The target is the UPF0311 protein BJ968_000035 from Actinomycetes.

Target sequence: MNLEEAFRLTIDIVPPVEIGDTPLGRRSLIGASGGTIVGERLNGTLNPGGGDWMLSTADGYSRPDVRHTLTTHDGAVVYFHGGGLIEMNEATLAAIGGQRPSDFGDAYIRLSLTLESGDSRYAWVNESLFVAEGRLLAGPRIEYVVHRLA

Starting minibinder: SPGVEAARRRLFRALKDFLEDPESEENVKAAKKAFNDPNVKEALKKLSPEQLAELREIAAKDPWKKFFLDMTLFTIANK

Backbone model:
Amino acid sequence: MNLEEAFRLTIDIVPPVEIGDTPLGRRSLIGASGGTIVGERLNGTLNPGGGDWMLSTADGYSRPDVRHTLTTHDGAVVYFHGGGLIEMNEATLAAIGGQRPSDFGDAYIRLSLTLESGDSRYAWVNESLFVAEGRLLAGPRIEYVVHRLA
Amino acid sequence: SPGVEAARRRLFRALKDFLEDPESEENVKAAKKAFNDPNVKEALKKLSPEQLAELREIAAKDPWKKFFLDMTLFTIANK
């Protein structure tokens, strides 16, 4: 089994809506205003209305619950759904709070992802599993480097 | 204890300085040291209401700083 880089996803995030401390943990909605997808077989933009319904737990981790749609450069629509782990160290906290960017290796930021499309040109996304590593860029923006499990 | 009191002073100063100038590498280093202090959870409990209010006032100017502070305090409280 190999990891094959499939695409890079950049998400422009807006100031979060904080649901606050719930019995399940601290809940935050990190909404997206847009984004870009760049890859050999998948290129396009993030549609409005997506986000991360992130849950932060008492163990120093946050668990993404990410849902987006994207429109490809040639007009197909792809659904993106992911979960994972974000290590909440000082670098991640500063970055997710828009104060400083982070880089790969500053924290454990990993997603598992599924993609879906009803467009036959992108049937391959339905037939694959994906994993990603993340960093936070100035803006703030989130970048995921997404790999297909080959 | 003396260790907790030292950690409290470092935590307050490091958070304040970082909120005011997150681009300063000196402030980043101080924040990292304060966050990773073994006494940081107890240090947070010892912050005065006035110190917490000062941090919140600085952070209230920017919704990103507010999110940073809220998430950081939650994370420390649960260490």
């Amino acid at each position: 089994m190999n990891l094959e880089e499939a695409f890079r996803l950049t998400i422009d995030i807006v100031p979060p809506v904080e649901i606050g401390d719930t019995p399940l943990g601290r809940r935050s909605l990190i909404g997206a205003s847009g984004g870009t997808i760049v890859g050999e077989r998948l290129n396009g933009t993030l549609n409005p209305g997506g986000g991360d319904w992130m849950l932060s737990t008492a163990d120093g981790y946050s668990r993404p619950d990410v849902r987006h749609t994207l429109t490809t450069h040639d007009g197909a629509v792809v659904y993106f759904h992911g979960g994972g782990l974000i290590e909440m160290n000082e670098a991640t906290l500063a970055a997710i709070g828009g104060q400083r960017p982070s880089d790969f290796g500053d924290a454990y930021i990993r997603l598992s992802l599924t993609l879906e499309s009803g467009d036959s040109r992108y049937a391959w996304v339905n037939e694959s599993l994906f994993v990603a590593e993340g960093r936070l860029l100035a803006g703030p923006r989130i970048e995921y480097v997404v790999h297909r499990l080959a | 204890s003396p260790g907790v009191e030292a950690a409290r002073r470092r935590l307050f100063r490091a958070l304040k300085d970082f909120l005011e100038d997150p681009e300063s590498e000196e402030n980043v280093k101080a924040a990292k040291k304060a966050f990773n202090d073994p006494n940081v959870k107890e240090a947070l409990k010892k912050l005065s209401p006035e110190q917490l209010a000062e941090l919140r006032e600085i952070a209230a100017k920017d919704p990103w700083k507010k999110f940073f502070l809220d998430m950081t305090l939650f994370t420390i409280a649960n260490k």

All structures and changes in binding described here are predicted by computation, not measured.

## Mutant 1: K32Y

Q: Binder K32, in helix 2, rests against target E90. If we swap in the K32Y mutant, does the binder hold onto the target any differently?

A: Yes, its predicted hold weakens, so the starting design stays. The tyrosine still touches target E90. Losing a positive charge beside that glutamate may be the cost.

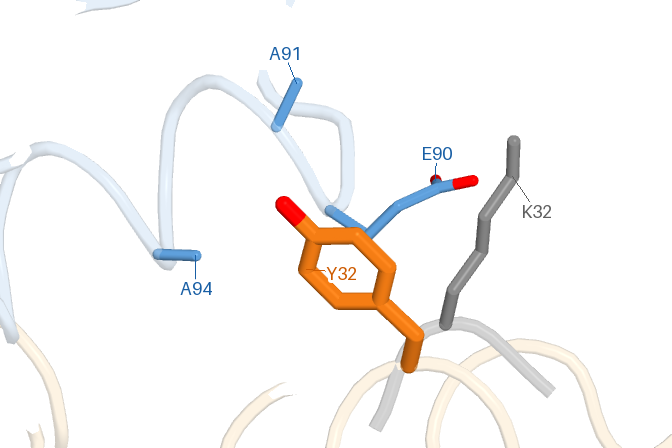
K32Y beside target E90, A91 and A94, with the old side chain gray, the new one orange and target residues blue. The close-ups each come from a single predicted structure, whose polar contacts are dashed; the description keeps to bonds found in a majority of the models.

## Mutant 2: K32T and F67L

Q: Binder K32 touches target E90, while F67, in helix 5, lies against target P16, E18, S28 and I96. Does K32T with F67L hurt or help binding?

A: It hurts predicted binding badly and is dropped. T32 still meets target E90, but L67 reaches only target P16 and I96. The missing ring and the lost charge could both contribute.

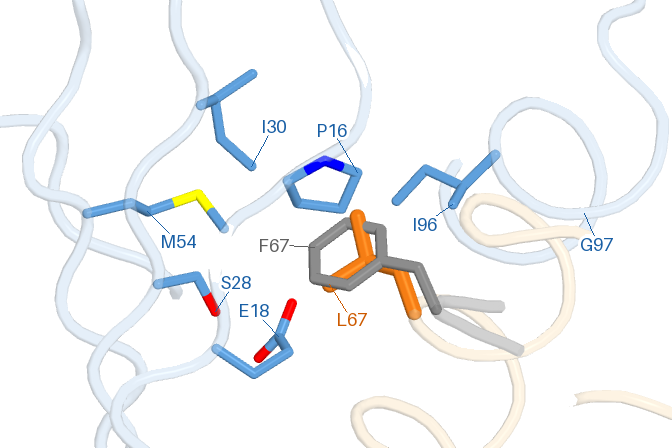
F67L among target residues including P16, E18, S28 and I96.

## Mutant 3: E23Q

Q: Binder E23, in a loop, just grazes target R100. Would E23Q be preferred over the best design so far?

A: No, neither is predicted to bind better, and E23 stays. Q23 hydrogen-bonds to the backbone of target Q99, while binder K65 loses its bond to that residue. The gain and loss may cancel.

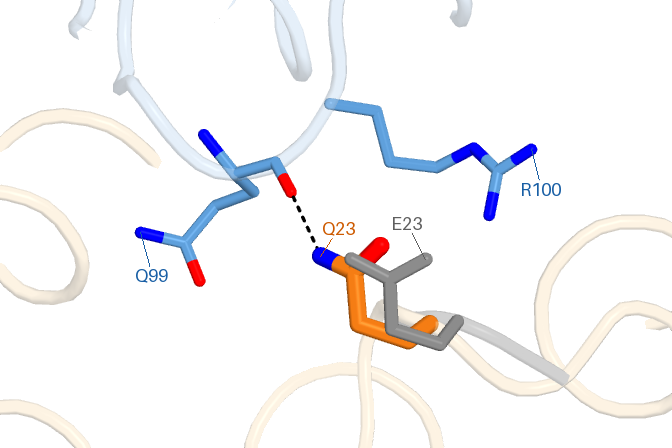
E23Q near target Q99 and R100.

## Mutant 4: T75V

Q: Binder T75, in helix 5, sits against target L93. Does T75V leave affinity intact?

A: Yes, predicted affinity is about the same, and the mutation is not adopted. Valine is close to threonine in size and also touches target L93, which suggests that the hydroxyl matters little here.

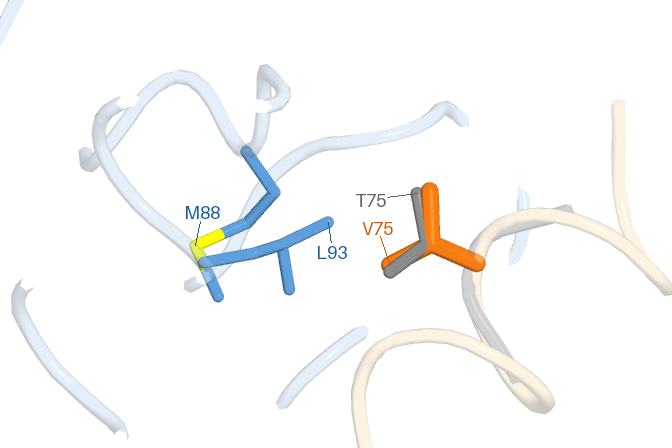
T75V beside target M88 and L93.

## Mutant 5: P22Q and D62T

Q: In the binder's loops, P22 touches target Q99 and forms a backbone hydrogen bond to target R100, while D62 brushes target Q99. With P22Q and D62T, does the binder hold on any differently?

A: Yes, it is predicted to lose some hold, and neither mutation is kept. Q22 retains the backbone bond but shifts to target G98, and T62 has no lasting contact. Binder K65 also loses its bond to target Q99. Removing the rigid proline may loosen its loop, though D62T could share the blame.

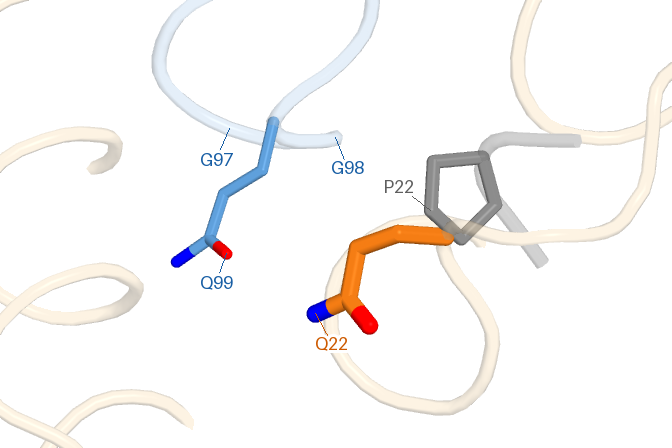
P22Q beside target G97, G98 and Q99.

## Mutant 6: F67Y

Q: The ring of binder F67 contacts target P16, E18, S28 and I96. Does F67Y hurt or help binding?

A: It helps predicted binding, and this mutant becomes the best design so far. Tyrosine keeps all four contacts and adds a hydrogen bond to target S28, although binder D70 loses its salt bridge to target R26. The hydroxyl probably suits the polar edge of this otherwise hydrophobic patch.

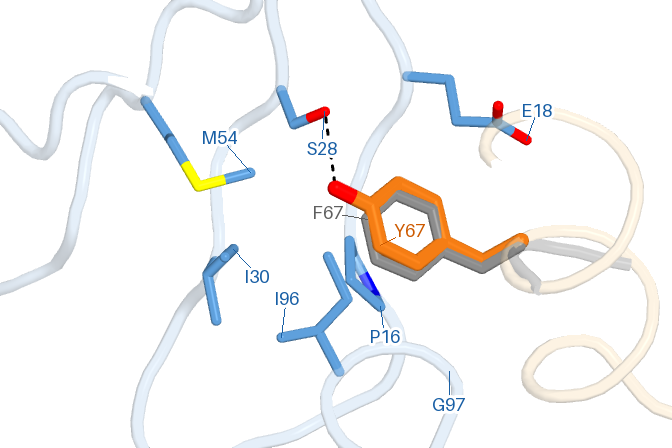
F67Y among target residues including P16, E18, S28 and I96.

## Mutant 7: K65M

Q: Binder K65, in helix 5, hydrogen-bonds to target Q99. Would a mutant adding K65M be preferred over the best design so far?

A: No, the design with K65 is predicted to bind far better and stays. The mutant cannot be placed reliably on the target, so its contacts are unknown. Methionine cannot donate lysine's hydrogen bond, but that alone hardly explains the drop, since E23Q loses the bond with little effect.

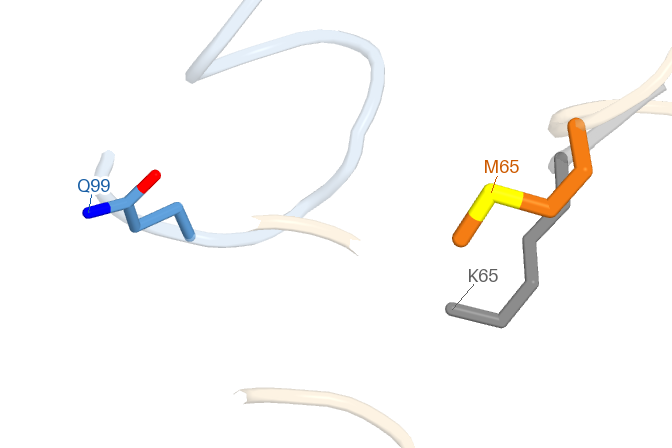
K65M near target Q99.

## Mutant 8: F18S and P22W

Q: Binder F18, in helix 1, lies against target A94, Q99 and R100, and binder P22 also meets the last two. Do F18S and P22W leave affinity intact?

A: No, predicted affinity drops, and the pair is discarded. S18 hydrogen-bonds to target Q99, while W22 covers target G97 to Q99 and moves its backbone bond to Q99. These contacts apparently fail to make up for losing the phenyl ring, the proline, or both.

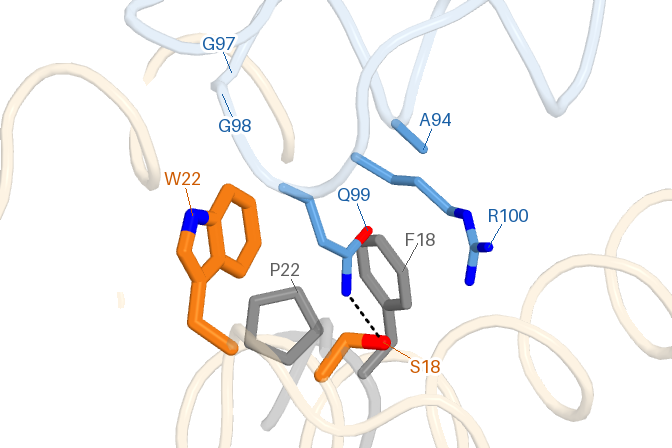
P22W and F18S near target A94 and G97 to R100.

## Mutant 9: F68M and F74Q

Q: In binder helix 5, F68 touches target L93, A94 and Q99, and F74 touches target R26, S56 and T57. If we swap in F68M and F74Q, does the hold change?

A: Yes, the predicted hold is far weaker, so both phenylalanines stay. No dependable binding arrangement emerges to show new contacts. Removing two broad rings probably costs too much packing, but their shares cannot be separated.

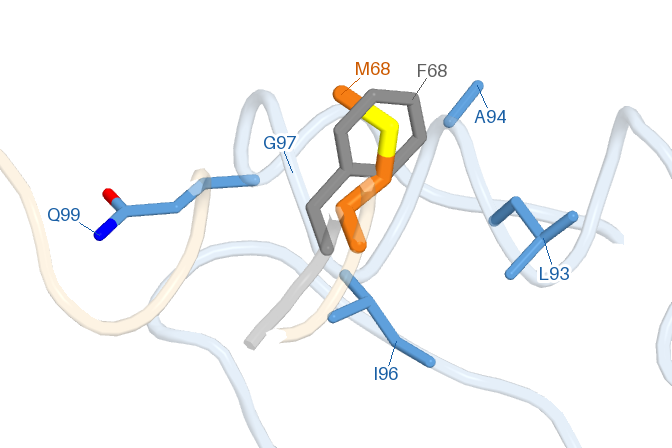
F68M near target residues including L93, A94 and Q99.

## Mutant 10: F68L and T75M

Q: Binder F68 and T75 both touch target L93, and F68 also reaches target A94 and Q99. Does F68L with T75M hurt or help?

A: It greatly hurts predicted binding and is set aside. L68 keeps only target L93, while M75 spreads across target G60, M88 and L93. Leucine may underfill the ring's space, though the longer methionine could also be a poor fit.

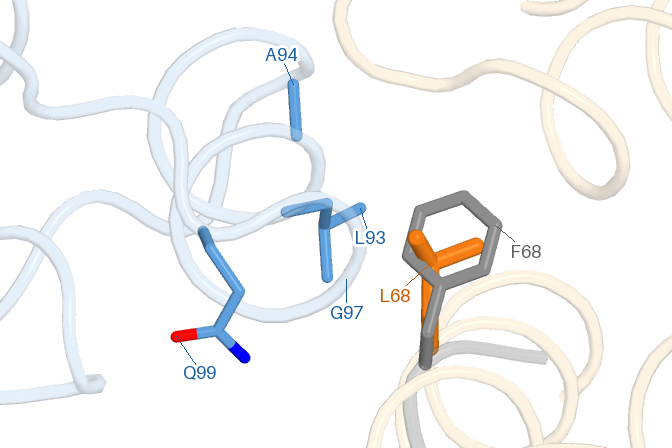
F68L beside target L93, A94, G97 and Q99.

## Mutant 11: F35L

Q: Binder F35, in helix 2, covers target N89, E90 and L93. Would F35L be preferred for engaging the target?

A: No, the best design so far is predicted to bind better and keeps its place. L35 touches only target E90. The larger, flatter ring seems necessary to span all three residues.

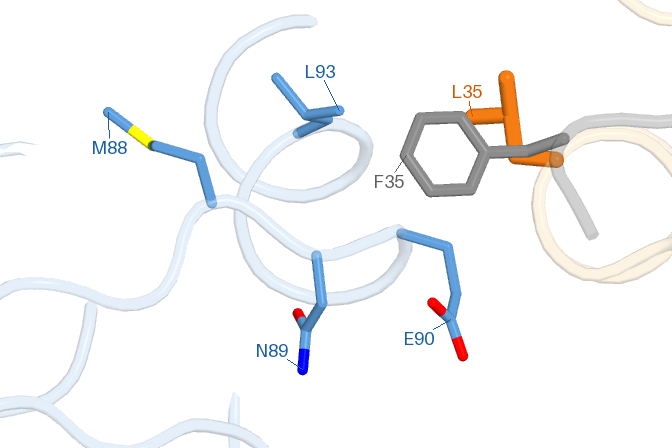
F35L beside target M88, N89, E90 and L93.

## Mutant 12: D62S and W64S

Q: Binder D62 skims target Q99, while W64, in helix 5, nestles among target I13, V14, P15, P16, G97, G98 and P140. Do D62S and W64S leave affinity intact?

A: No, predicted affinity falls steeply, and both are rejected. The mutant's position on the target is too uncertain to assign contacts. A small, polar serine probably cannot replace tryptophan against these prolines and glycines, although W64S is not tested alone.

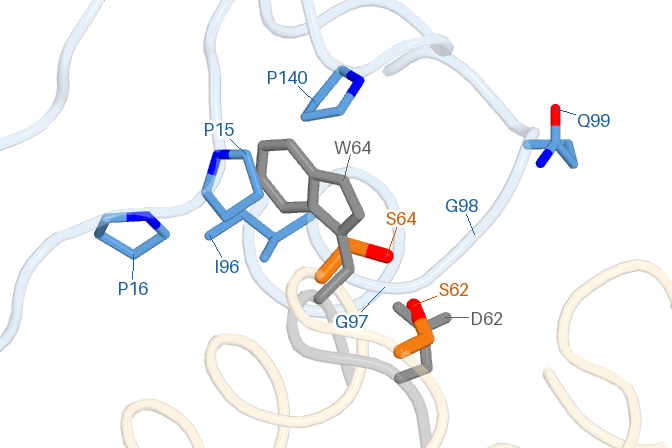
W64S and D62S near target residues including P15, P16, Q99 and P140.

## Mutant 13: Y67S and N78L

Q: Binder Y67 touches target P16, E18 and I96 and hydrogen-bonds to target S28. Further along helix 5, N78 meets target A58. With Y67S and N78L, does the binder hold on differently?

A: Yes, it is predicted to hold far less well, and neither is retained. S67 touches target P16 and hydrogen-bonds to target E18, but loses S28 and I96. Since L78 still meets target A58, the missing ring is the likelier cause.

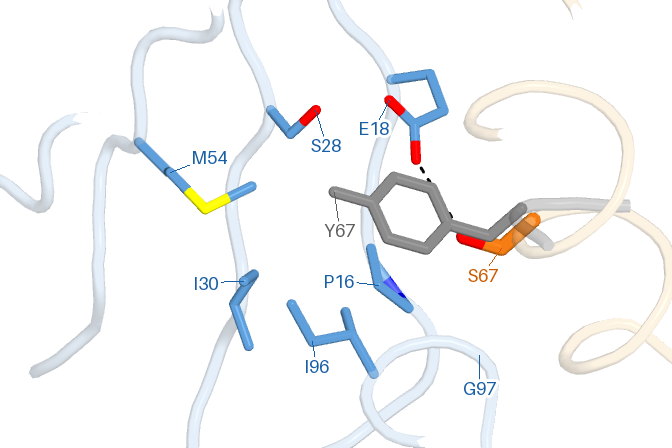
Y67S among target residues including P16, E18, S28 and I96.

## Mutant 14: D70N and F74W

Q: In helix 5, binder D70 sits against target E18, another negative residue, and F74 rests on target R26, S56 and T57. Does D70N with F74W hurt or help?

A: It helps predicted binding, and both join F67Y in the best design so far. Neutral N70 hydrogen-bonds to target E18. W74 keeps the old ring's contacts and adds a hydrogen bond to target D21. Relief of charge repulsion and the new bonds plausibly explain the gain, but neither mutation can be credited alone.

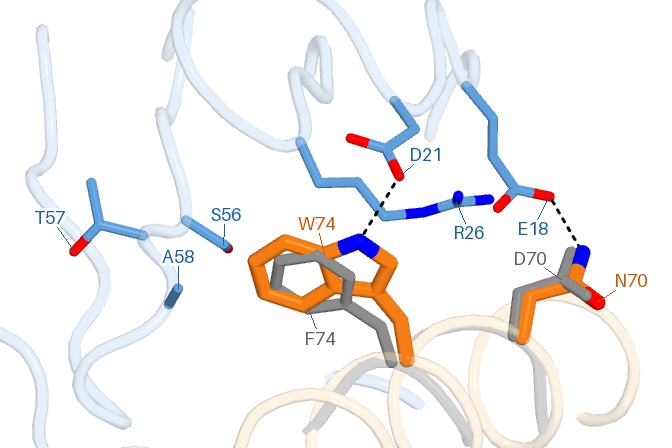
F74W and D70N near target residues including E18, D21, R26, S56 and T57.

## Mutant 15: F68V

Q: Binder F68 now contacts target L93, A94, G97 and Q99. Would F68V be preferred over the best design so far?

A: No, predicted binding is far better with phenylalanine, which stays. V68 loses all four contacts and touches only target I96. Valine is probably too short to fill this space, and it also suits helices less well. This single mutation supports the idea that losing F68 contributes to the declines in mutants 9 and 10.

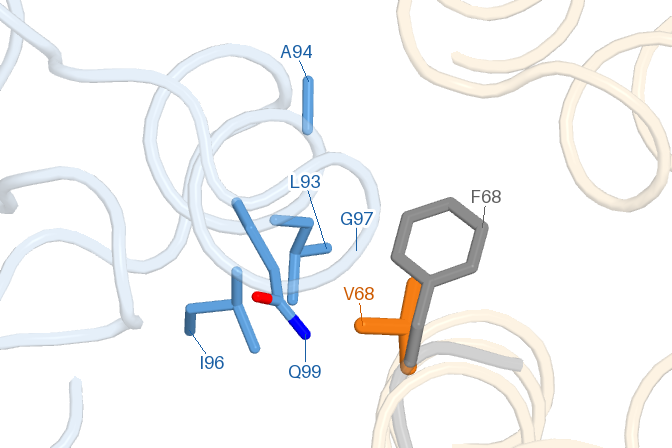
F68V beside target L93, A94, I96, G97 and Q99.

## Mutant 16: P22A

Q: Binder P22 leans on target Q99 and makes a backbone hydrogen bond to target R100. Does P22A leave affinity intact?

A: No, predicted affinity drops sharply, so proline stays. A22 keeps the backbone bond but no longer rests against the target. The mutants with glutamine or tryptophan here also fare worse, suggesting that proline's shaping of the loop matters more than side-chain size.

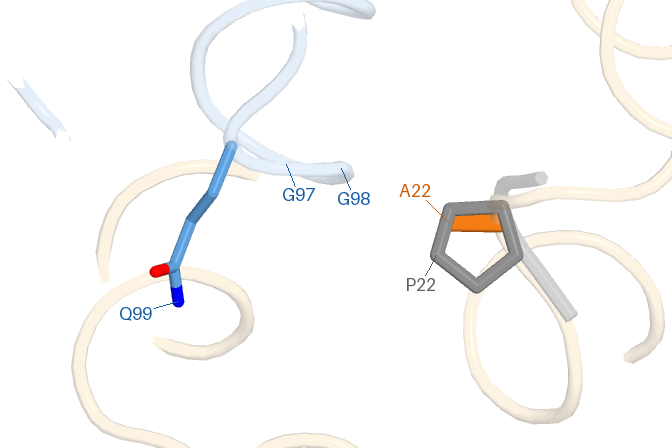
P22A beside target G97, G98 and Q99.

## Mutant 17: A31F and A43G

Q: Neither binder A31, in helix 2, nor A43, in helix 3, consistently touches the target. If we swap in A31F and A43G, does the hold change?

A: Yes, the binder is predicted to hold on better, and both enter the best design so far. F31 reaches target E90, L93 and A94, while G43 still makes no stable contact. Binder F18 and P22 shift from target Q99 toward G97 and G98, as they do in some weaker mutants, so that shift does not explain the result. The new ring against the target helix is the likelier reason, though its effect is not isolated.

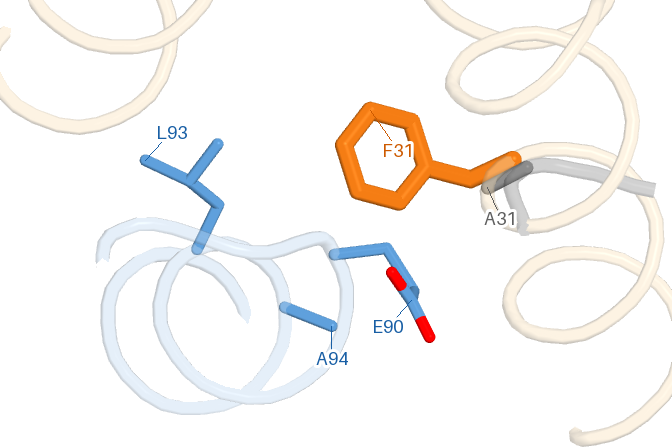
A31F beside target E90, L93 and A94.

## Mutant 18: Y67Q and N78G

Q: Binder Y67 lies against target P16, E18, S28 and I96, with a hydrogen bond to S28, and N78 touches target A58. Does Y67Q with N78G hurt or help?

A: It hurts predicted binding severely and is not kept. Q67 retains only target P16, G78 scarcely reaches target A58, and binder N70 loses its bond to target E18. Losing the ring again looks costly, and glycine may also weaken the end of the helix.

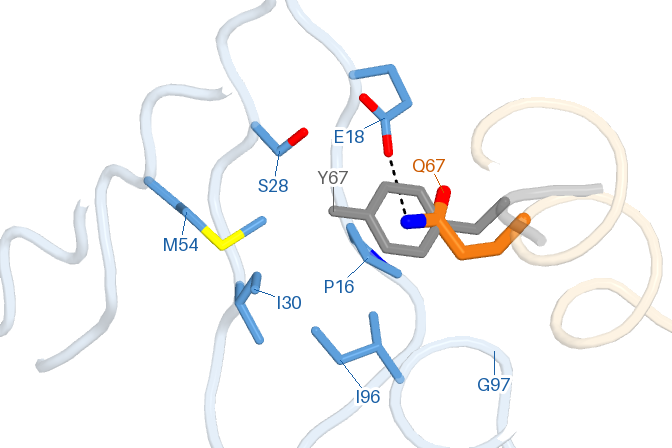
Y67Q among target residues including P16, E18, S28 and I96.

## The final design

The best design overall is mutant 17, which carries A31F, A43G, F67Y, D70N and F74W. It is predicted to bind far better than the starting design, with a confidently modelled interface.

Final sequence: SPGVEAARRRLFRALKDFLEDPESEENVKAFKKAFNDPNVKEGLKKLSPEQLAELREIAAKDPWKKYFLNMTLWTIANK

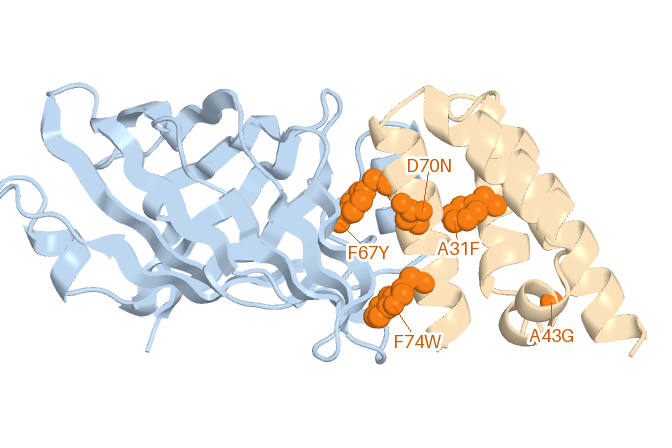
The whole final complex, with the target pale blue, the binder pale orange and side chains that differ from the start as orange spheres.

## What this target wants

The predictions favor a binder face rich in aromatic rings. In helix 5, W64 lies among target P15, P16 and P140, and F68 meets target L93 and G97. From helix 2, F31 and F35 cover the target helix around E90 and L93.

Where the target's surface turns polar, the favored side chains both pack and hydrogen-bond: binder Y67 with target S28, W74 with target D21, and neutral N70 with target E18. The support for W74 and N70 is joint, as is that for F31 and G43.

The predictions also favor keeping binder P22, K32, K65 and probably F18, while E23Q and T75V make little difference. They argue against replacing interface rings with smaller or more flexible side chains, and probably against a negative charge beside target E18. A new hydrogen bond accompanies improvement when the ring is preserved, but does not rescue mutants that give the ring up.